Client: How does a nanobody hold a site where greasy methionine and aromatic side chains lie among acidic and other polar groups? The target is a tetrapod NTF2-related export protein, or possibly one domain of it.

Target sequence: MAMAVDFKTYADQACKAAEEFVNIYYETMDKRRRALIRLYLDKATLVWNGNVVTGRDDLNNFFEMLPSSEFQVNMLDCQPVHEQATPSQNTVLVVTSGTVKFDGNRQHYFNQNFLLTAQATPTSTVWKIASDCFRFQDWDNN

Starting nanobody: QVQLVESGGGLVQAGGSLRLSCAASGSISNAYMMGWYRQAPGKQRELVAAINREGKLSYADSVKGRFTLSRDNAKNTVYLQMNSLKPEDTAVYYCNVFGDREYWGQGTQVTVSS

Backbone model:
């Protein structure tokens, strides 16, 4: 029963998982785009620059329409979400920021937020995205 | 640099049709994707339909089979044919172009009465 683990130990484990997840996510986004949707829950929601895309099929179509990308993550923050907010769910808030180029074009600054939820399997824990918020930070920055 | 002008919105009875147009002024040669989003009162803006540079189309599940997006490249215009309209389709519809930056139109109101 995971409820017996103190918060500091849980937070350390969550942040380690978040770092591994972020590395996988952006490599998948850049190099294996068609596999990206496997990182999302069936009913996951994306807010892309203020626009909502909901559900695995719509998300997959959206991501496949985006051009080839080159992400560079400069900053990562993570914290577990308190059990009071997400009872019975191991969830982690992950915040990334950095730069991205689409089709090798102009570099944009971005910020992205993930709510990750842990799904236990007989052999491991699998982290999936429940919520995803992405925003360019420099649309008019030139 | 790019301005987007939507037209074609209005009031229509449930089951009716409307055709929205979005004309781009200025260069969109670097655009990766063009399409339509909508925002109903009290809701976040959501993707309705989009077309990318290669011609791939994407529709929200809620409009699939009823809405058709098409593009006239010579006129830098996209169209949204909306058939079998439902009250749930009531929203402000925005044209969007994603390229080296993101451009939005001013929005056009679509109201579907029962």

Consultant: It has to cover nonpolar surface without leaving polar groups buried and unpaired. All the structures and binding effects here are computed, not measured. Numbering runs sequentially along each chain, without an antibody scheme. Every substitution is in the nanobody, and each mutant is compared with the baseline, the best design so far.

Client: In CDR2, Ser58 rests against the target's Met65. How does serine 58 to proline compare with the starting design?

Consultant: It probably underperforms. No reliable bound structure emerges. Proline removes a backbone NH and restricts the chain, which this position may not tolerate.

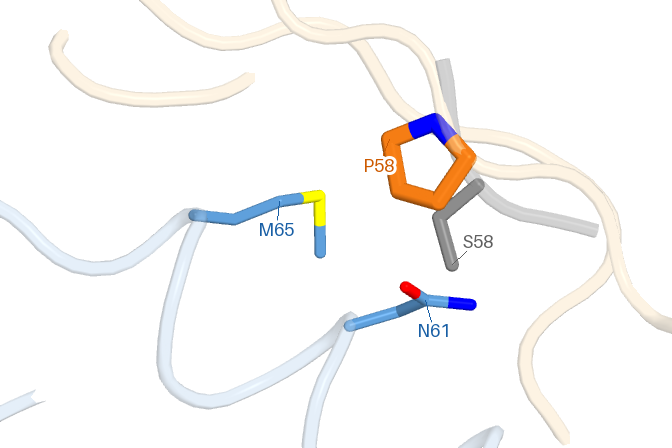
Serine 58 to proline near Asn61 and Met65, with the old side chain gray, the new one orange and target residues blue. The close-ups each come from a single predicted structure, whose polar contacts are dashed; the text counts only contacts that most of the models share.

Client: Tyr32 in CDR1 touches the target's Pro67, Phe102 and Asp103, hydrogen-bonding to Asn105 and the Phe102 backbone. Asn52 in CDR2 touches its Met65. Could tyrosine 32 to phenylalanine with asparagine 52 to lysine cost some grip?

Consultant: Yes, the predicted grip loosens greatly, and the binding mode becomes uncertain. Either losing the hydroxyl or putting a charge beside the target's methionine could be responsible.

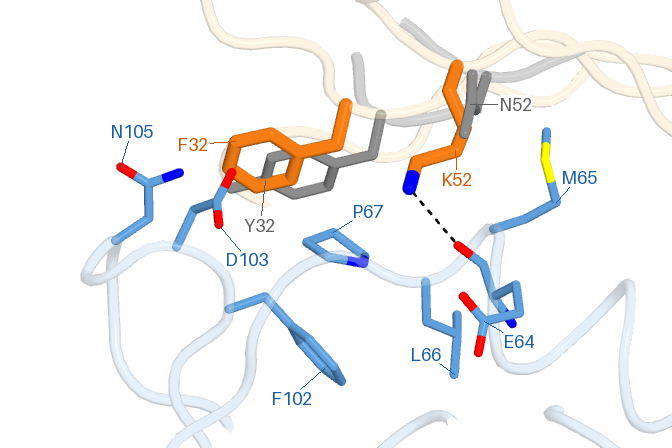
Tyrosine 32 to phenylalanine and asparagine 52 to lysine, with target residues including Met65, Pro67, Phe102 and Asn105.

Client: Glu102 in CDR3 lies against the target's Trp139. Which way does glutamate 102 to arginine shift affinity?

Consultant: Downward, in the prediction, with no dependable placement on the target. The longer, oppositely charged side chain may fit poorly here.

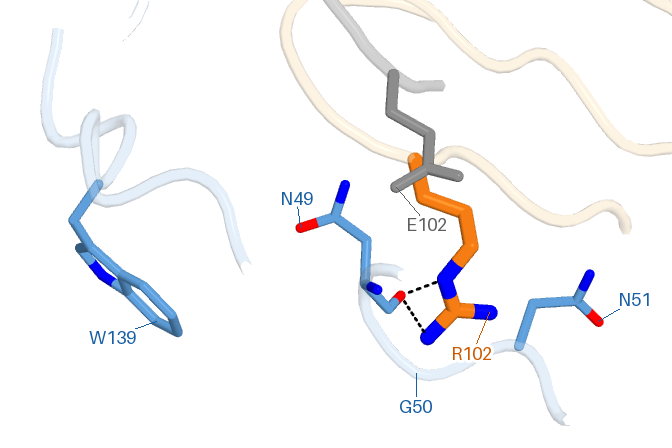
Glutamate 102 to arginine near the target's Asn49, Asn51 and Trp139.

Client: Back at Ser58, beside the target's Met65, is serine 58 to glutamate a gain, a loss or neutral?

Consultant: A predicted loss, with the complex unresolved. A carboxylate plausibly suits neither that methionine nor the target's nearby Asp58.

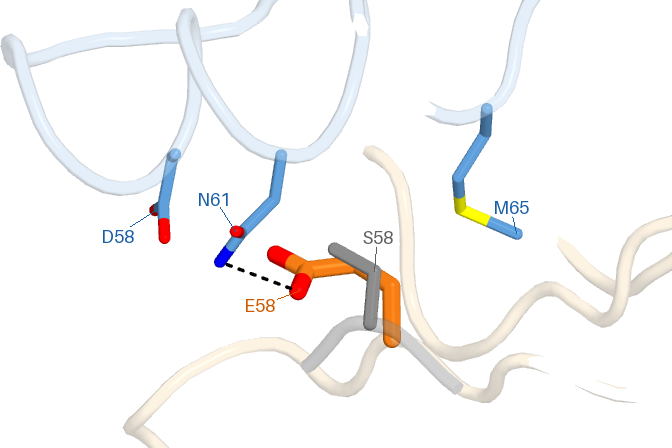
Serine 58 to glutamate near the target's Asp58, Asn61 and Met65.

Client: Ile51 in CDR2 grazes the target's Met65, while Phe98 in CDR3 meets its Leu66, Phe102, Phe136 and Trp139. What should I expect from isoleucine 51 to leucine with phenylalanine 98 to leucine?

Consultant: Expect diminished binding. The model cannot place this mutant convincingly. Leucine may underfill the aromatic cluster, though the two substitutions cannot be separated.

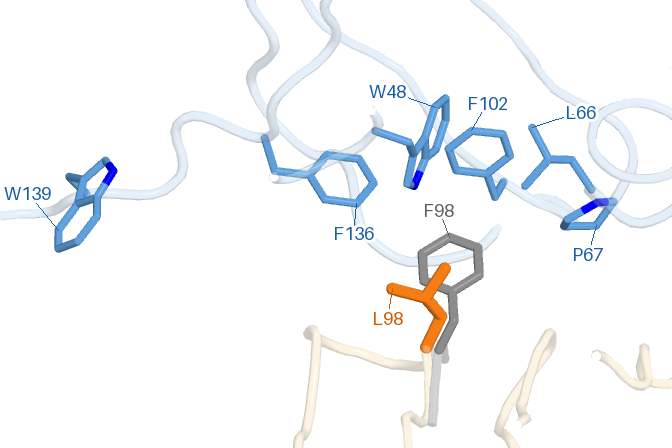
Phenylalanine 98 to leucine among the target's Leu66, Phe102, Phe136 and Trp139.

Client: Ile51 skims the target's Met65, Ser58 rests on it, and Tyr59 brushes the target's Asp58. Evaluate isoleucine 51 to asparagine, serine 58 to valine and tyrosine 59 to tryptophan together.

Consultant: That mutant probably falls short of the baseline. Without a trustworthy structure, the cause is open. Making position 51 polar might disturb the support for CDR2.

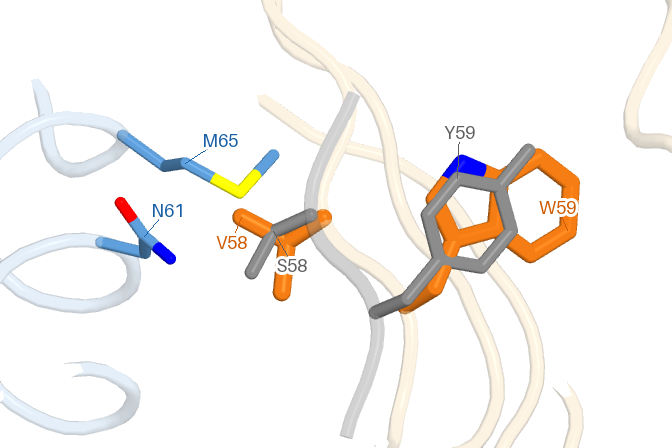
Serine 58 to valine and tyrosine 59 to tryptophan near the target's Asn61 and Met65.

Client: Lys56 in CDR2 forms a salt bridge with the target's Glu64, and Ser58 contacts its Met65. Could lysine 56 to methionine with serine 58 to threonine weaken the hold?

Consultant: No, the predicted hold stays about the same, so the baseline stands. Met56 lies against the target's Glu64 and Met65, and Thr58 still meets Met65. The binder's Asn52 gains a hydrogen bond to that methionine's backbone, while its Phe98 trades the target's Leu66 and Phe102 for Trp48. The salt bridge seems replaceable.

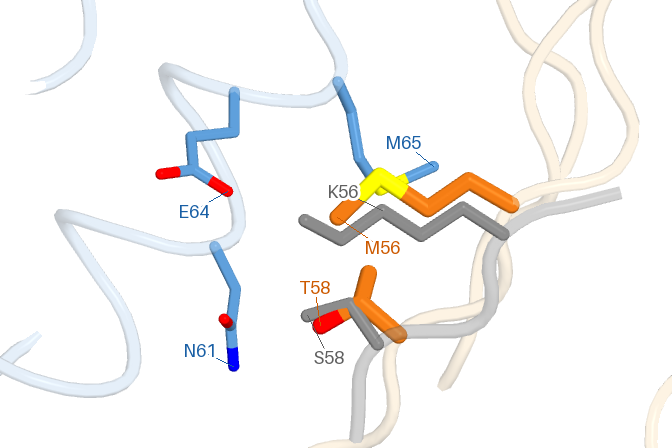
Lysine 56 to methionine and serine 58 to threonine beside the target's Asn61, Glu64 and Met65.

Client: Tyr32 has its packing around the target's Pro67 and its hydrogen bonds to Phe102 and Asn105. Ala50 in CDR2 touches the target's Met65. Where do tyrosine 32 to histidine and alanine 50 to glycine take affinity?

Consultant: It likely drops, and no clear binding arrangement appears. Both side chains shrink, so lost reach or lost packing could explain it.

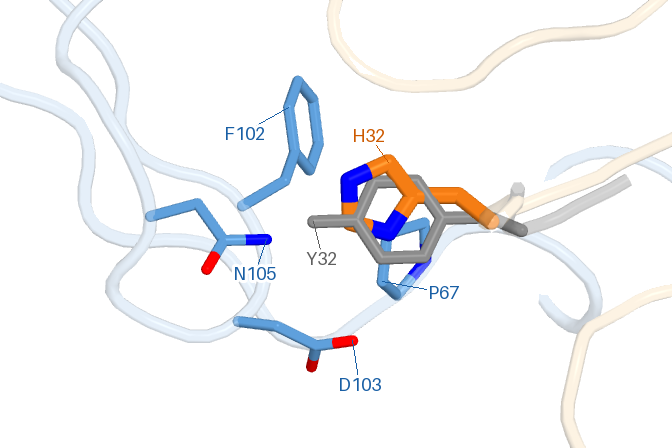
Tyrosine 32 to histidine near the target's Pro67, Phe102, Asp103 and Asn105.

Client: Ile51 has only marginal contact with the target's Met65. How would you label isoleucine 51 to valine?

Consultant: Neutral in the prediction, and not carried forward. Valine is just as peripheral and remains branched and nonpolar, so the missing carbon probably matters little.

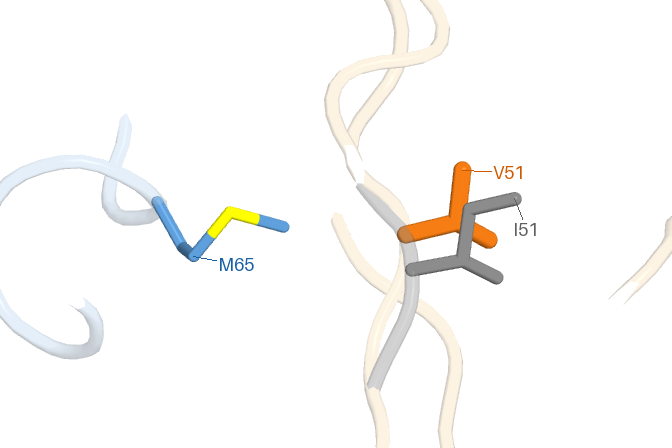
Isoleucine 51 to valine near the target's Met65.

Client: Phe98 sits among the target's Leu66, Phe102, Phe136 and Trp139, and Glu102 also touches Trp139. What is the expected effect of phenylalanine 98 to tryptophan with glutamate 102 to aspartate?

Consultant: They are expected to enhance binding, and this becomes the baseline. Trp98 keeps the target's Leu66, Phe102 and Phe136 and reaches Trp48 and Pro67, leaving Trp139, which Asp102 still touches. The binder's Asn52 gains a hydrogen bond to the target's Met65 backbone, while Tyr32 loses its backbone hydrogen bond and Asp103 contact. The larger ring may fill the cluster better, but this pair cannot assign credit.

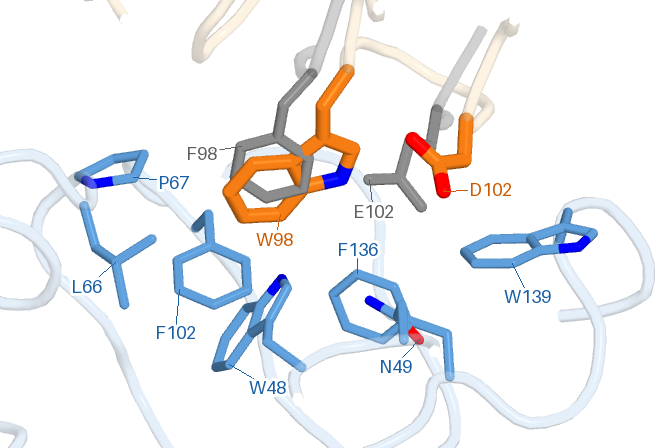
Phenylalanine 98 to tryptophan and glutamate 102 to aspartate, with target residues including Trp48, Pro67, Phe136 and Trp139.

Client: In this baseline, Asp100 in CDR3 leans on the target's Arg106 and forms a salt bridge with it. How does aspartate 100 to glycine compare?

Consultant: It probably underperforms by a wide margin, with no credible complex. Glycine removes the charge pairing and may also let the loop lose its shape.

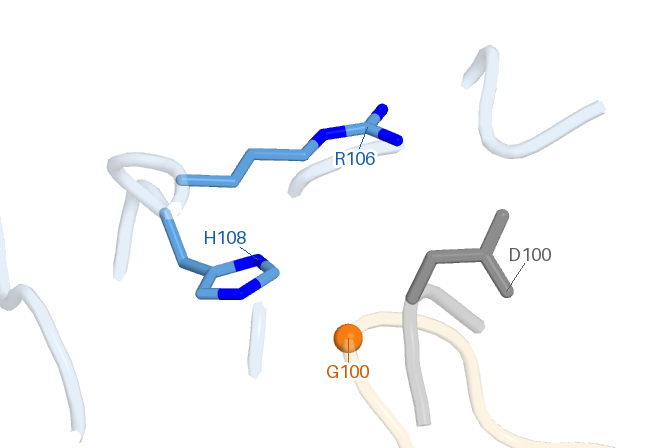
Aspartate 100 to glycine near the target's Arg106 and His108.

Client: Ser58 still touches the target's Met65. Could serine 58 to methionine loosen the grip?

Consultant: No, the modelled grip tightens, giving a new baseline. Met58 spreads across the target's Asp58, Asn61, Phe62 and Met65. The binder's Tyr32 recovers its lost contacts, and Asp102 hydrogen-bonds to the target's Trp139. A long, flexible, uncharged side chain seems to cover this helix in a way that serine, proline and glutamate cannot.

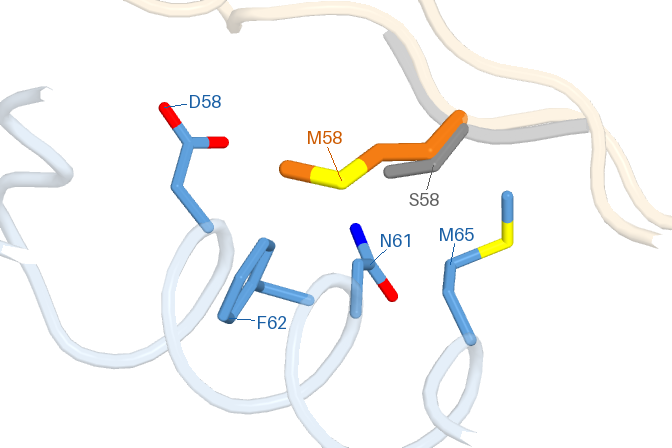
Serine 58 to methionine against the target's Asp58, Asn61, Phe62 and Met65.

Client: Tyr32 now touches the target's Pro67 and Asp103 and hydrogen-bonds to Phe102 and Asn105. Lys56 rests on its Met65, and Asp100 has a backbone hydrogen bond with its Arg106. Predict the shift for tyrosine 32 to leucine, lysine 56 to alanine and aspartate 100 to tyrosine.

Consultant: Sharply downward, by the prediction, with the docking in doubt. Lost hydrogen bonds, reduced packing and a bulky ring in CDR3 are all possible causes.

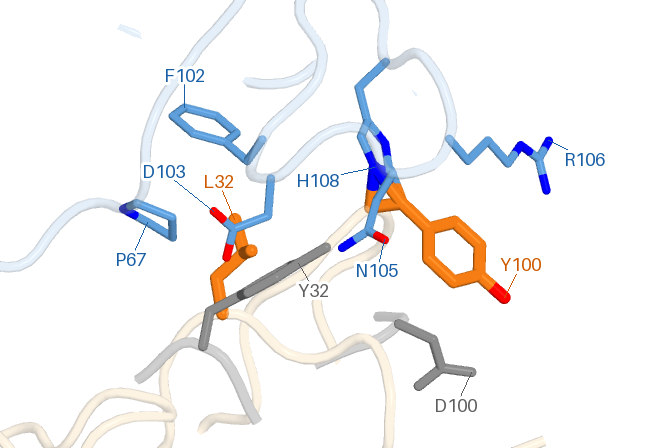
Tyrosine 32 to leucine and aspartate 100 to tyrosine, with target residues including Pro67, Asp103, Asn105 and Arg106.

Client: Ala50 now barely reaches the target's Met65, Tyr59 grazes its Asp58, and Arg101 in CDR3 forms a salt bridge with its Asp140. Gain, loss or neutral for alanine 50 to isoleucine, tyrosine 59 to glycine and arginine 101 to threonine?

Consultant: A predicted gain, and all three enter the baseline. Ile50 presses on the target's Phe62 and Met65, Gly59 stays marginal, and Thr101 hydrogen-bonds to the target's Trp139 as Asp102 loses that bond. In the framework, Leu47 reaches the target's Phe62 and Asp61 meets its Asp58. Fuller nonpolar packing may outweigh the lost salt bridge, but no substitution is isolated.

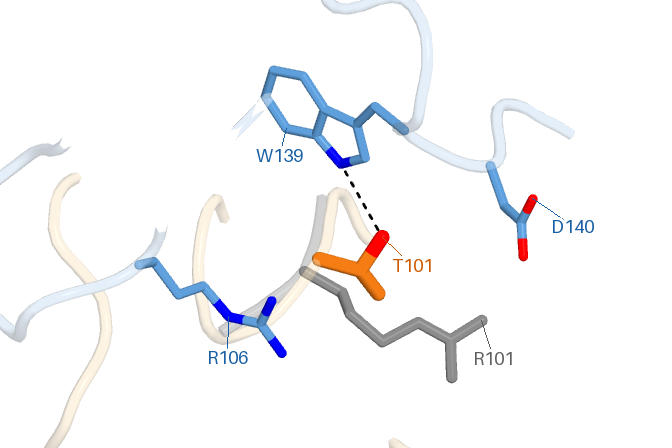
Arginine 101 to threonine near the target's Arg106, Trp139 and Asp140.

Client: Trp98 now contacts the target's Leu66, Pro67, Phe102, Phe136 and Trp139. What should tryptophan 98 to phenylalanine do?

Consultant: It is expected to diminish binding greatly. Phenylalanine keeps only the target's Phe102 and Phe136. The binder's Leu47 and Asp102 lose their packing on Phe62 and Trp139 respectively, although Lys56 regains its salt bridge. This single reversal supports a need for the larger ring in this design.

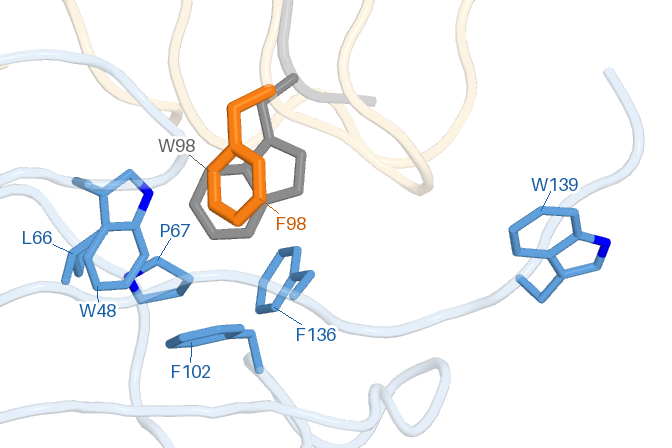
Tryptophan 98 to phenylalanine among the target's Leu66, Pro67, Phe102, Phe136 and Trp139.

Client: Asp100 now only brushes the target's Arg106. Evaluate aspartate 100 to glutamate.

Consultant: It probably does worse than the baseline. Glu100 makes a backbone hydrogen bond with Arg106, and Tyr32 gains packing on the target's Phe102, but Trp98 and Asp102 both leave its Trp139. Charge alone seems insufficient. Aspartate may help shape the loop, which would also fit the glycine and tyrosine mutants.

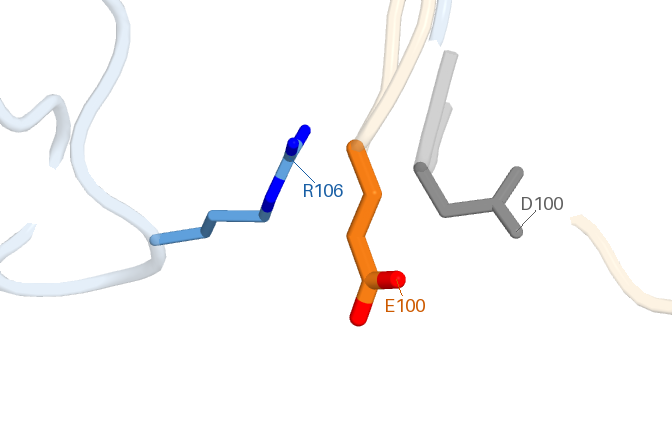
Aspartate 100 to glutamate beside the target's Arg106.

Client: Ile50 sits against the target's Phe62 and Met65. Could isoleucine 50 to proline cost some grip?

Consultant: Yes, the computed grip loosens greatly, and no convincing complex forms. Proline probably sacrifices that packing and distorts the strand leading into the loop.

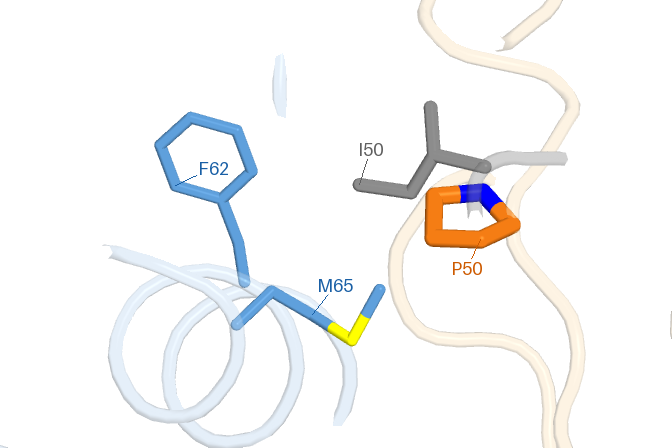
Isoleucine 50 to proline, laid onto the earlier design's pose, near the target's Phe62 and Met65.

Client: Met58 spans the target's Asp58, Asn61, Phe62 and Met65, Trp98 occupies its aromatic cluster, and Thr101 hydrogen-bonds to its Trp139. Which way does affinity go with methionine 58 to leucine, tryptophan 98 to phenylalanine and threonine 101 to arginine?

Consultant: It likely drops steeply. Leu58 loses the target's Asp58, Phe98 loses its Trp139, and Arg101 merely grazes its His108. The binder's Leu47 leaves Val53 and Phe62, and Asn52 loses its hydrogen bond. Phenylalanine alone already causes a large predicted loss, so the effects of the other substitutions remain unclear.

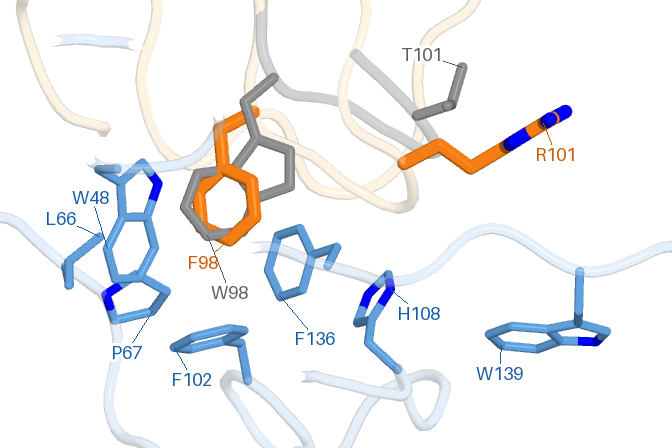
Tryptophan 98 to phenylalanine and threonine 101 to arginine, with target residues including Phe102, His108, Phe136 and Trp139.

Client: Which design is best overall?

Consultant: The one carrying Ile50, Met58, Gly59, Trp98, Thr101 and Asp102. It is predicted to bind far better than the start, with a confidently modelled interface.

Final sequence: QVQLVESGGGLVQAGGSLRLSCAASGSISNAYMMGWYRQAPGKQRELVAIINREGKLMGADSVKGRFTLSRDNAKNTVYLQMNSLKPEDTAVYYCNVWGDTDYWGQGTQVTVSS

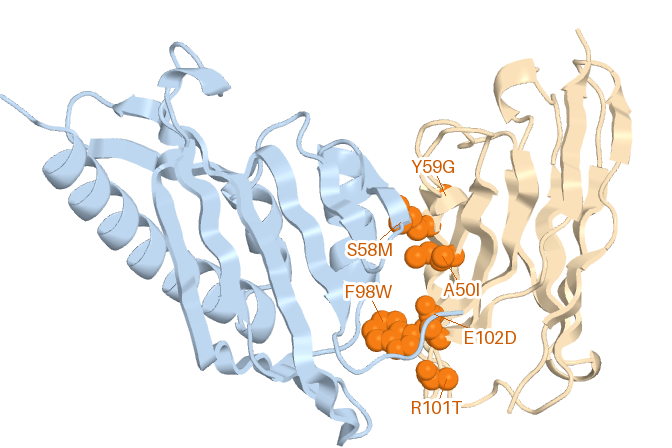
The whole final complex, with the target pale blue, the binder pale orange and side chains that differ from the start as orange spheres.

Client: So what does this target want from a binder?

Consultant: The predictions favor filling two nonpolar patches. The target's Leu66, Pro67, Phe102, Phe136 and Trp139 suit a large aromatic ring, tryptophan at binder position 98. Its Phe62 and Met65 suit flexible methionine at 58, with isoleucine at 50 supported as part of a combination. These two positions and 98 supply much of the central packing, while framework Arg45 and Leu47 make backbone hydrogen bonds with the target's Val52.

Around them, the predictions favor keeping the binder's Asp100 and, less certainly, Tyr32 and Asn52, which change only in combinations. The short polar Thr101 and Asp102 accommodate the target's Trp139, and the starting salt bridges to its Glu64 and Asp140 appear dispensable. They disfavor proline at binder positions 50 and 58, glutamate at 58, arginine at 102 and a smaller side chain at 98.